The target is a mannose-6-phosphate isomerase-like protein (cupin superfamily) from Pseudomonadota.

Target sequence: MSMRLPRAAIARVPDGTRIVSVERMSRAFIKYHLDDGRAVHRFKMEEPHATPHDHPWSFDTEILDGGYVEEVFHLDPSGGWHSELVHRLPGETYHLDATHIHRIVELPTGDCWTLVRAGPHTRETRFWRFGDVVQSRAWHDRRWKRLG

Starting minibinder: EKLPGELAEIEAEDGTSLSNRKDKVTLFINGKTYYFNKIVSFDPKTKLLTLEEKEDGEIEEYVFKVPFTPDFPYYSQ

Predicted starting complex, target first:
């Protein structure tokens, strides 16, 4: 029995590539891994609360369809923080460092497809909380730590 | 709040699949289904997956070569 591949996914892979595995991170987040080491990612409108997080690798991204709005978090030298909304639109390409802290706040069309090339695994993903106190935790640790 | 990777699954074109649920891991490989308690480790260079079975207080590790590289932990774009 082979993988079941939706036509929408097949239509979005780059010419000359083939999907070699499908990884479902959740109901709302599917990765279609390609034979050249890249992946097509799909985000769905149903995604539950997106917790601010960073990444275990840097990555290059192209928005294939739909796009997303992200809230990007910045730590201030004073120990505080601020954020900004960034709109990622179809056709846009960009690089994100592993330490980029963000959450997805909106899918303007209810769906988003991206093409991703990840760099080497260099760290563990952390989750973040930004309030009067900044906290973080490694993804596999349930204990929140205050920054500092 | 769910930990990333606790409810993930991956399937390759040859039908090999791995699902990681809260308290059980299911591996389908070479036409056979195996059940384990947890994923111990994965080496992306060798594609060797180490799994743990706990039986009658005994812990045993099993190693499989798989045709994929799962993303542990959960990743968002």
């Amino acid at each position: 029995m082979s993988m079941r591949l939706p036509r929408a996914a097949i239509a979005r892979v780059p010419d000359g590539t083939r999907i070699v595995s499908v990884e479902r991170m959740s109901r709302a987040f599917i990765k279609y891994h390609l034979d050249d080491g890249r992946a097509v990612h799909r985000f769905k409108m149903e995604e539950p609360h997106a917790t601010p997080h960073d990444h275990p690798w840097s990555f290059d991204t192209e928005i294939l369809d739909g796009g997303y709005v992200e809230e990007v978090f910045h730590l201030d030298p004073s120990g505080g923080w601020h954020s900004e909304l960034v709109h990622r639109l179809p056709g846009e390409t960009y690089h994100l460092d592993a330490t980029h802290i963000h959450r997805i706040v909106e899918l303007p069309t209810g769906d988003c497809w991206t093409l991703v090339r990840a760099g080497p695994h260099t760290r563990e993903t952390r989750f973040w909380r930004f309030g009067d106190v900044v906290q973080s935790r490694a993804w596999h640790d349930r204990r929140w730590k205050r920054l500092g | 709040e769910k930990l990333p990777g606790e409810l993930a699954e991956i399937e390759a074109e040859d039908g090999t699949s791995l699902s990681n649920r809260k308290d059980k891991v299911t591996l389908f490989i070479n036409g056979k289904t195996y059940y384990f308690n947890k994923i111990v480790s994965f080496d992306p260079k060798t594609k060797l997956l180490t799994l743990e079975e706990k039986e009658d207080g005994e812990i045993e590790e099993y190693v499989f070569k798989v045709p994929f590289t799962p993303d542990f932990p959960y990743y968002s774009q």

Every structure and binding effect here is predicted by computer rather than measured.

For the binder edits F72M and Y74W, the binding prediction is a loss. Originally, F72 grazes target W139 and Y74 grazes target T125. Afterwards, M72 brushes target T125 and W74 hydrogen-bonds to target E23, so a new hydrogen bond does not guarantee a better design. The starting design remains the reference, the best design so far, on which the next variant is built.

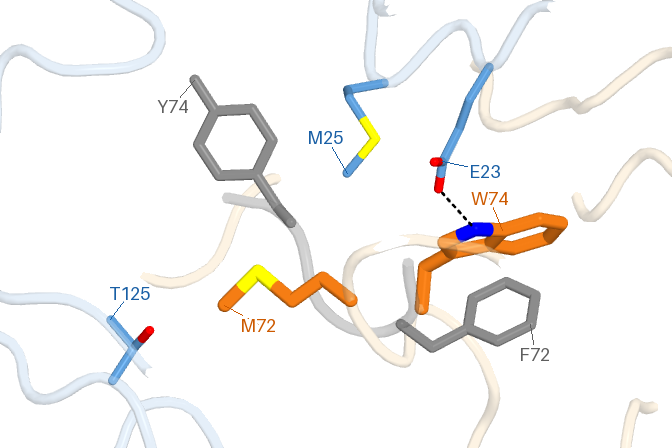
Y74W and F72M are shown with target E23, M25 and T125, with old side chains gray, new ones orange and target residues blue. Here and below, any dashes link polar atoms that lie close in one sampled model; the description keeps to bonds found in a majority of the models.

Next to the reference, the K2P, K22G variant is predicted to bind better. Neither loop position holds a steady target contact before or after. Proline restricts the backbone, glycine frees it, and both remove positive charge, but the contacts do not explain the gain. This variant becomes the reference.

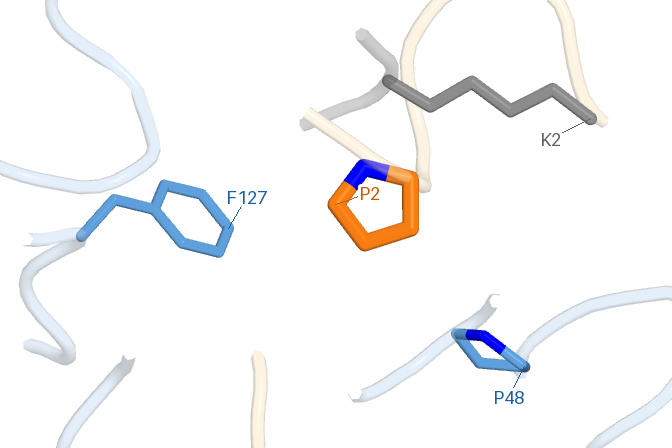
K2P is shown with target P48 and F127.

In the E1L, L3Q, E11D, E13W variant, the modelled interaction is greatly weakened, and the binder cannot be placed reliably. In the reference, strand residue E11 pairs its backbone with target V22, while E13 lies against target M3 and V20 and forms a salt bridge with target R18. Tryptophan cannot supply that charge pairing, which may contribute. The edits are dropped.

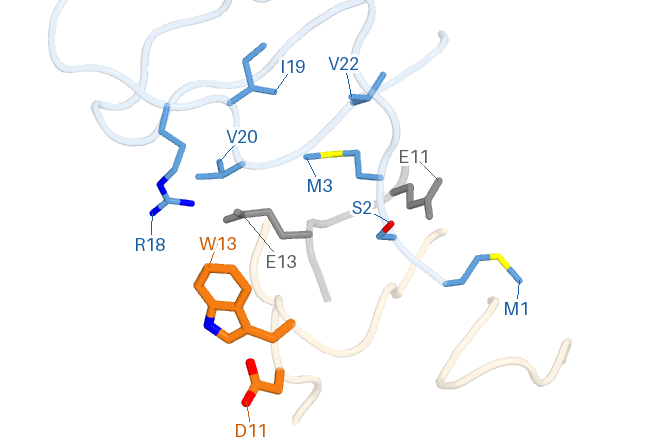
E13W and E11D are laid onto the reference pose, with target M3, R18, V20 and V22.

Predicted affinity after D23N, D71F, Y74S and Q77F is sharply reduced. Binder D71 forms a salt bridge with target K31 and a backbone hydrogen bond to target E23, while Y74 rests on target P56, W57 and H121. Neither F71 nor S74 keeps a steady contact, suggesting that the binder's C-terminal loop loses much of its grip. The reference stands.

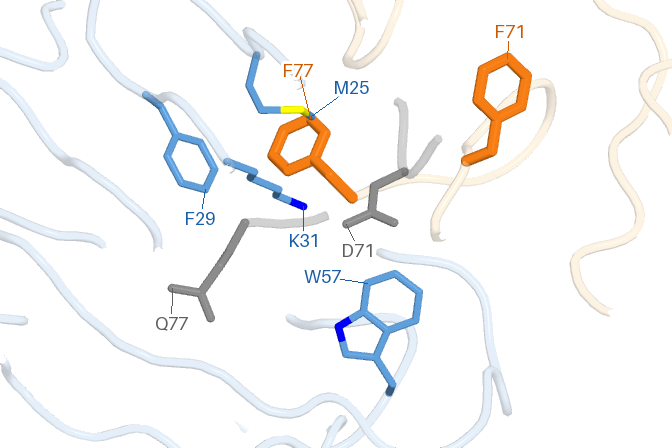
Q77F and D71F are shown with target M25, F29, K31 and W57.

Given E6Y, D14L, D71K and Q77L, computed binding drops steeply, with no dependable arrangement of the complex. Of the original residues, only D71 makes substantial contacts. Lysine there would face target K31 with a like charge, a plausible cause that this variant does not isolate. Nothing is kept.

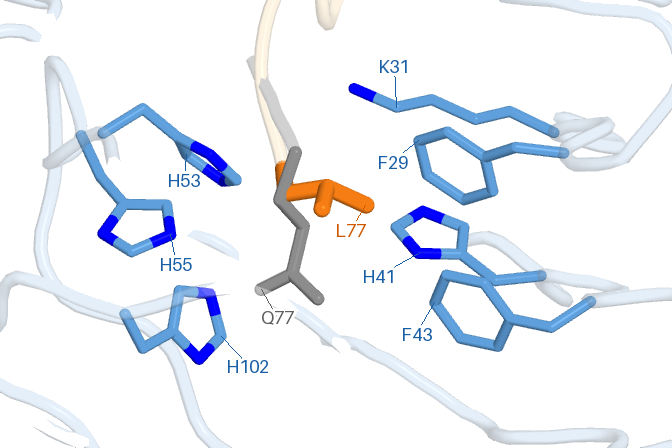
Q77L is shown with target F29, H41, H53 and H55.

The binding prediction for E1V with A12W is a large loss. Position 1 stays free of the target. Strand residue A12 skims target M3, V20 and S21, whereas W12 presses on S21. Binder E11 gains a salt bridge with target R24, but D71 loses its hydrogen bond to target E23 and Y74 leaves target W57. Bulk on the strand may therefore unsettle the C-terminal loop. The reference stays.

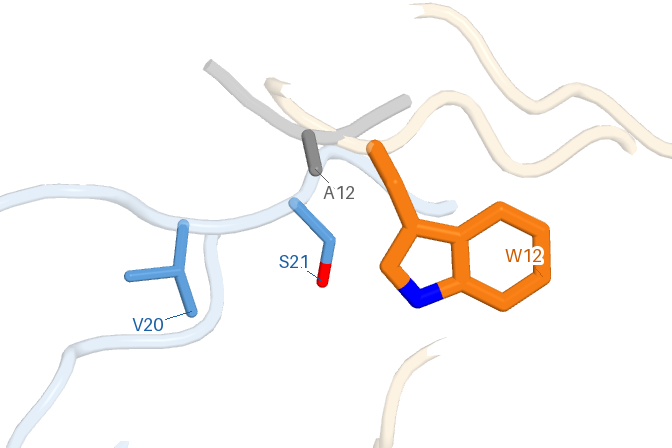
A12W is shown with target V20 and S21.

Compared with the reference, the E1Q, A12S variant is expected to bind about equally well. Q1 brushes target T51, and S12 keeps alanine's light contacts with target M3, V20 and S21. Serine seems small enough for this spot, but neither edit is adopted here.

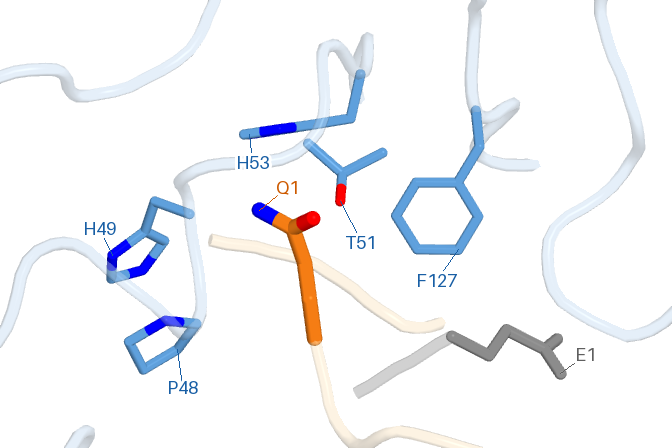
E1Q is shown with target P48, H49, T51 and H53.

In the E1Q, L7D, N20R, E53Q variant, the predicted interaction is strengthened. Q1 now hydrogen-bonds to target E47, and R20, on the binder's second strand, lies against target W139, as arginine often does with aromatic rings. D7 lightly touches target R24 and M25, and Q53 makes no steady contact. Binder E11 and E13 also gain contacts with target S2 and M1, respectively. No edit can be singled out, and all four enter the reference.

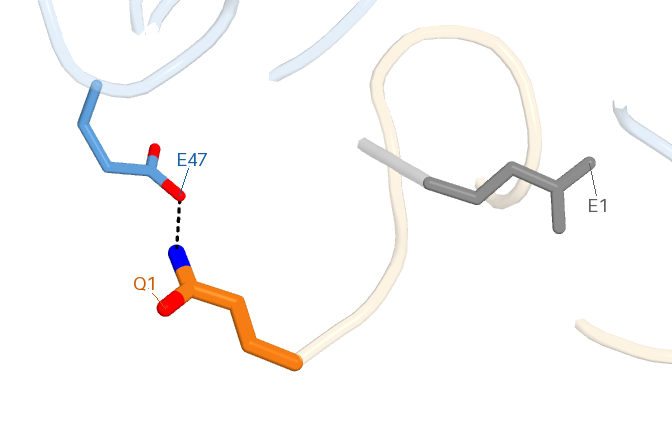
E1Q is shown with target E47.

Modelled affinity after Q1K, D14R, P70V and Y74V is greatly reduced, and no trustworthy pose emerges. The edits replace Q1, which bonds to target E47, and the Y74 ring, which sits against target W57 and H121. Valine may be too short to cover that aromatic patch, though the other edits could also matter. The reference is unchanged.

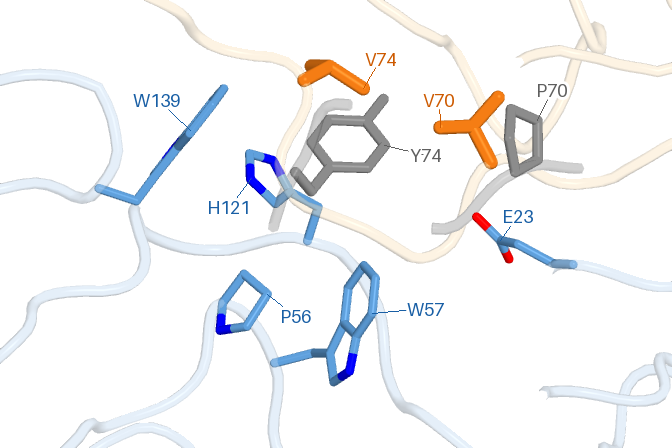
Y74V and P70V are laid onto the reference pose, with target E23, W57 and H121.

Given A12S, F72W, Y74F and Q77R, predicted binding drops. S12 behaves like alanine, and R77 gains a hydrogen bond to the backbone of target H140. However, W72 keeps target M25 while losing the hold on target E23, and F74 leaves target W57 and H121. Binder G5 also loses its backbone pairing with target M25. The larger ring at 72 may displace the loop. These edits are set aside.

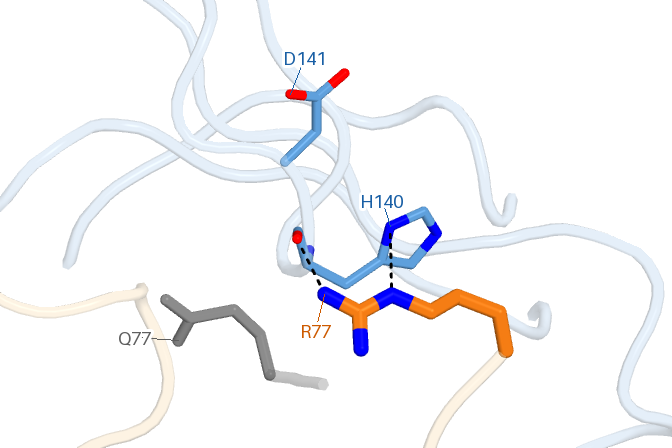
Q77R is shown with target H140 and D141.

For E6V, F68Y, D71Y and Y75V, the computed result is a large loss of binding, with the binder's placement uncertain. E6 and F68 are peripheral in the reference, but D71 pairs with target K31, and Y75 leans on target T125 and W139. Removing that charge and that ring is the likelier explanation. The reference holds.

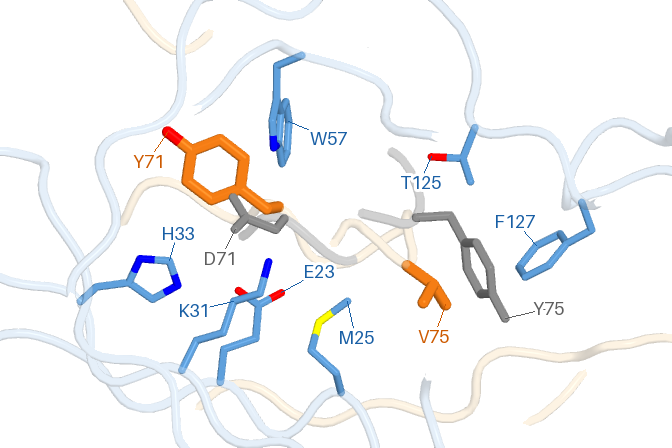
Y75V and D71Y are laid onto the reference pose, with target K31, W57 and T125.

Next to the reference, the E13L, D14I, P70F, S76E variant is predicted to bind far worse, and it has no reliable docked structure. E13 is the only well-engaged residue replaced. Leucine could suit target M3 and V20, but cannot pair with target R18, which may account for part of the loss. The variant is discarded.

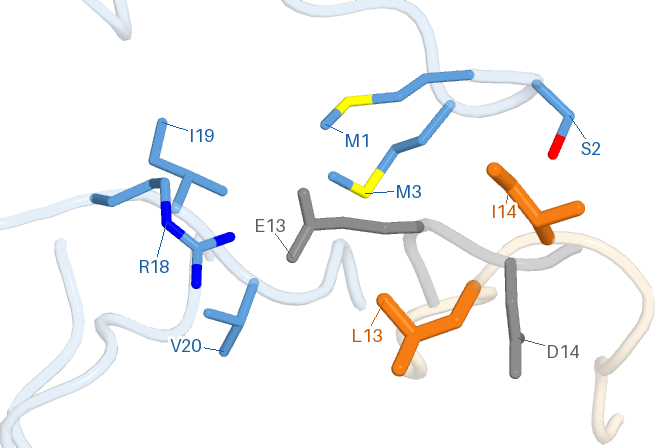
E13L and D14I are laid onto the reference pose, with target M3, R18 and V20.

In the A8G, I10H variant, the modelled interaction is much weakened. Both edits lie in the binder's first strand, where I10 rests across target S21 and E23. H10 hydrogen-bonds to target S21 and contacts V22 and E23, yet binder L3 leaves target F127 for R142, G5 loses target M25, and E11 loses target S2. Isoleucine favors strands and glycine loosens them, so the pair may disturb this segment's shape. Neither is kept.

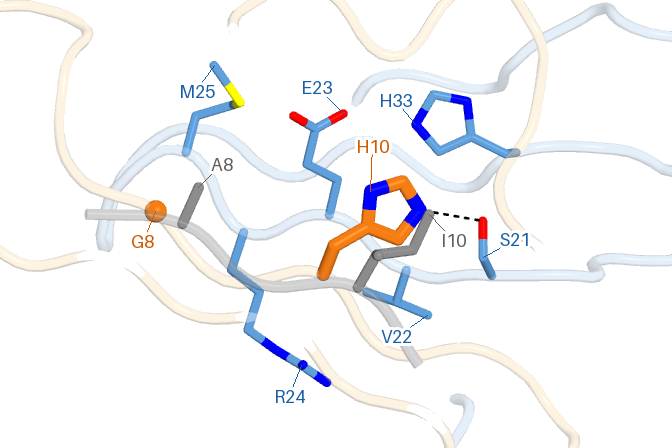
I10H and A8G are shown with target S21, V22, E23 and R24.

Expected affinity after E13I and P70R is sharply reduced. I13 still lies against target M1, M3 and V20, but the salt bridge with target R18 is gone. R70 reaches target H33 and brings positive charge close to target K31. The binder shifts, breaking E9's salt bridge with target R24 and D71's hydrogen bond to target E23. Lost attraction and new repulsion may both contribute, and the reference stays.

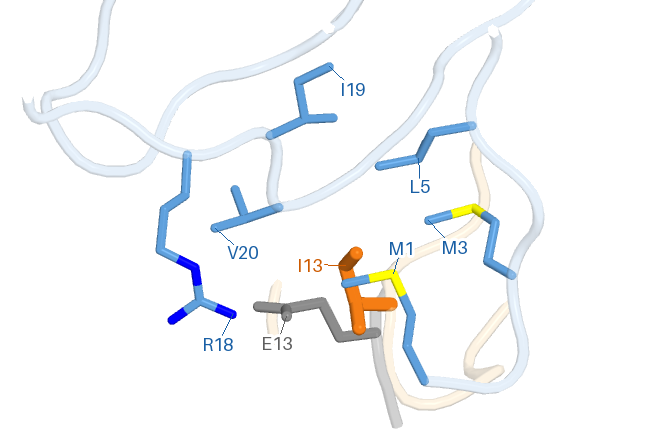
E13I is shown with target M1, M3, R18 and V20.

Given L3F and Y74F, predicted binding stays about level. F3 keeps leucine's contact with target F127 and adds target W139. F74 sits against target W57 and H121 just as tyrosine does, suggesting that the ring matters more than its hydroxyl. The edits are not carried forward.

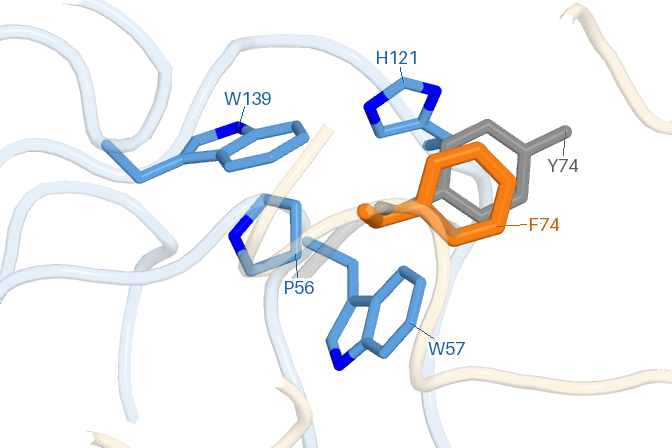
Y74F is shown with target P56, W57 and H121.

The binding prediction for A12S, E60K, T69S and S76G is a gain. S12 and S69 largely retain their predecessors' light contacts, and K60 has no steady partner. Whereas S76 is unengaged, G76 skims a patch including target K31, P56, W57 and T125. Glycine may let the loop settle closer, but such faint contacts cannot assign the credit. All four edits join the reference.

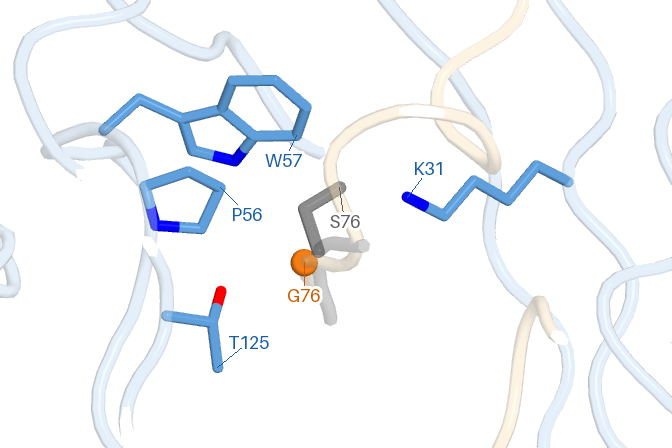
S76G is shown with target K31, P56, W57 and T125.

Against this reference, the P4L, E11R, E13R, D71L variant is computed to bind far worse, without a credible pose. R13 would put a positive charge beside target R18, and L71 cannot form a salt bridge with target K31. Charge pairing is thus probably undermined in separate parts of the interface. None of the edits is retained.

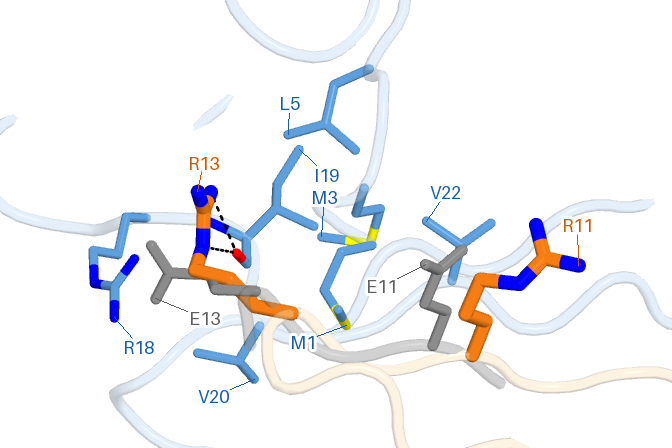
E13R and E11R are shown with target M3, R18, V20 and V22.

In the I10R, D71R variant, the predicted interaction is greatly weakened, and the complex is poorly defined. A long, charged side chain replaces the compact I10 over target S21 and E23, and the charge facing target K31 is reversed. Either could be responsible, although every variant replacing D71 fares badly. The reference stands.

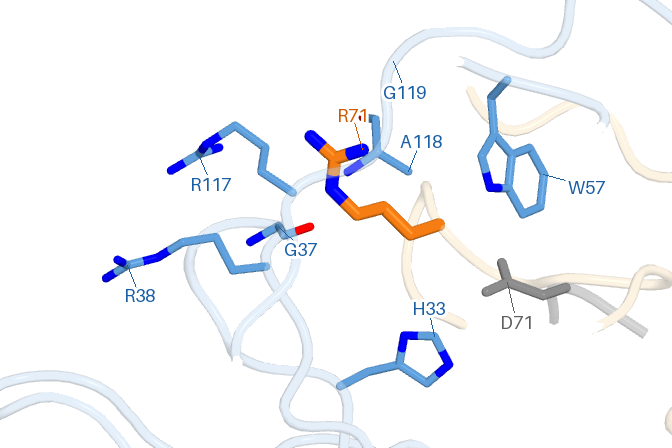
D71R is laid onto the reference pose, with target H33, R38, W57 and R117.

Modelled affinity after L3I, G5A, E9P and Y75F is greatly reduced, with no secure placement. In the reference, G5 pairs with the backbone of target M25, and E9 holds target R24 through both backbone hydrogen bonding and a salt bridge. Proline has neither an amide hydrogen nor a charge, making E9P a likely, though unisolated, cause. The edits are dropped.

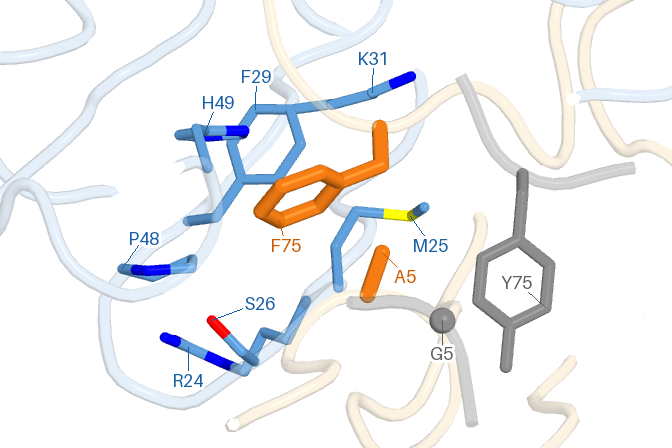
Y75F and G5A are laid onto the reference pose, with target R24, M25, F29 and K31.

The best design overall carries E1Q, K2P, L7D, A12S, N20R, K22G, E53Q, E60K, T69S and S76G. It is predicted to bind far better than the start, with a confidently modelled interface.

Final sequence: QPLPGEDAEIESEDGTSLSRRGDKVTLFINGKTYYFNKIVSFDPKTKLLTLEQKEDGEIKEYVFKVPFSPDFPYYGQ

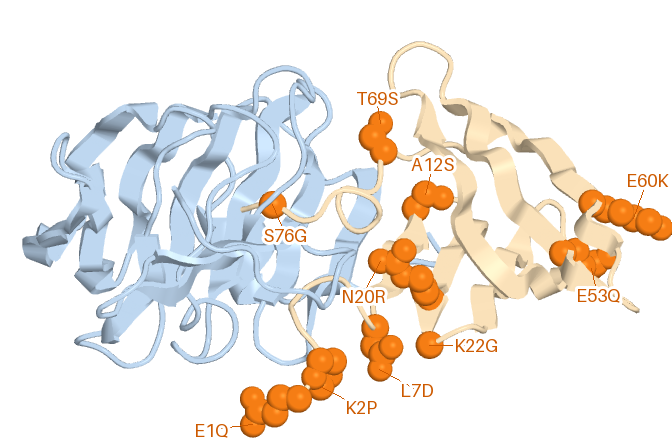
The final complex is shown with the target pale blue, the binder pale orange and side chains that differ from the start as orange spheres.

The predictions favor a binder that pairs its backbone along the target's V20 to M25 strand, using G5, E9, E11 and E13. Acidic side chains at binder positions 9 and 13 meet target R24 and R18, with isoleucine at 10 and a small residue at 12 between them. In the C-terminal loop, they favor D71 opposite target K31, followed by aromatic rings: F72 on target E23 and M25, tyrosine or phenylalanine at 74 on target W57 and H121, and Y75 on target T125 and W139. Leucine or phenylalanine at 3 covers target F127.

The predicted gains come from edits around these anchors that leave them in place. Because edits always come in groups, the warnings are inferences: avoid removing the acids at 9, 13 and 71, placing positive charge near target R18 or K31, putting proline or glycine in the first strand, adding bulk at 12, or trading the rings at 74 and 75 for small side chains.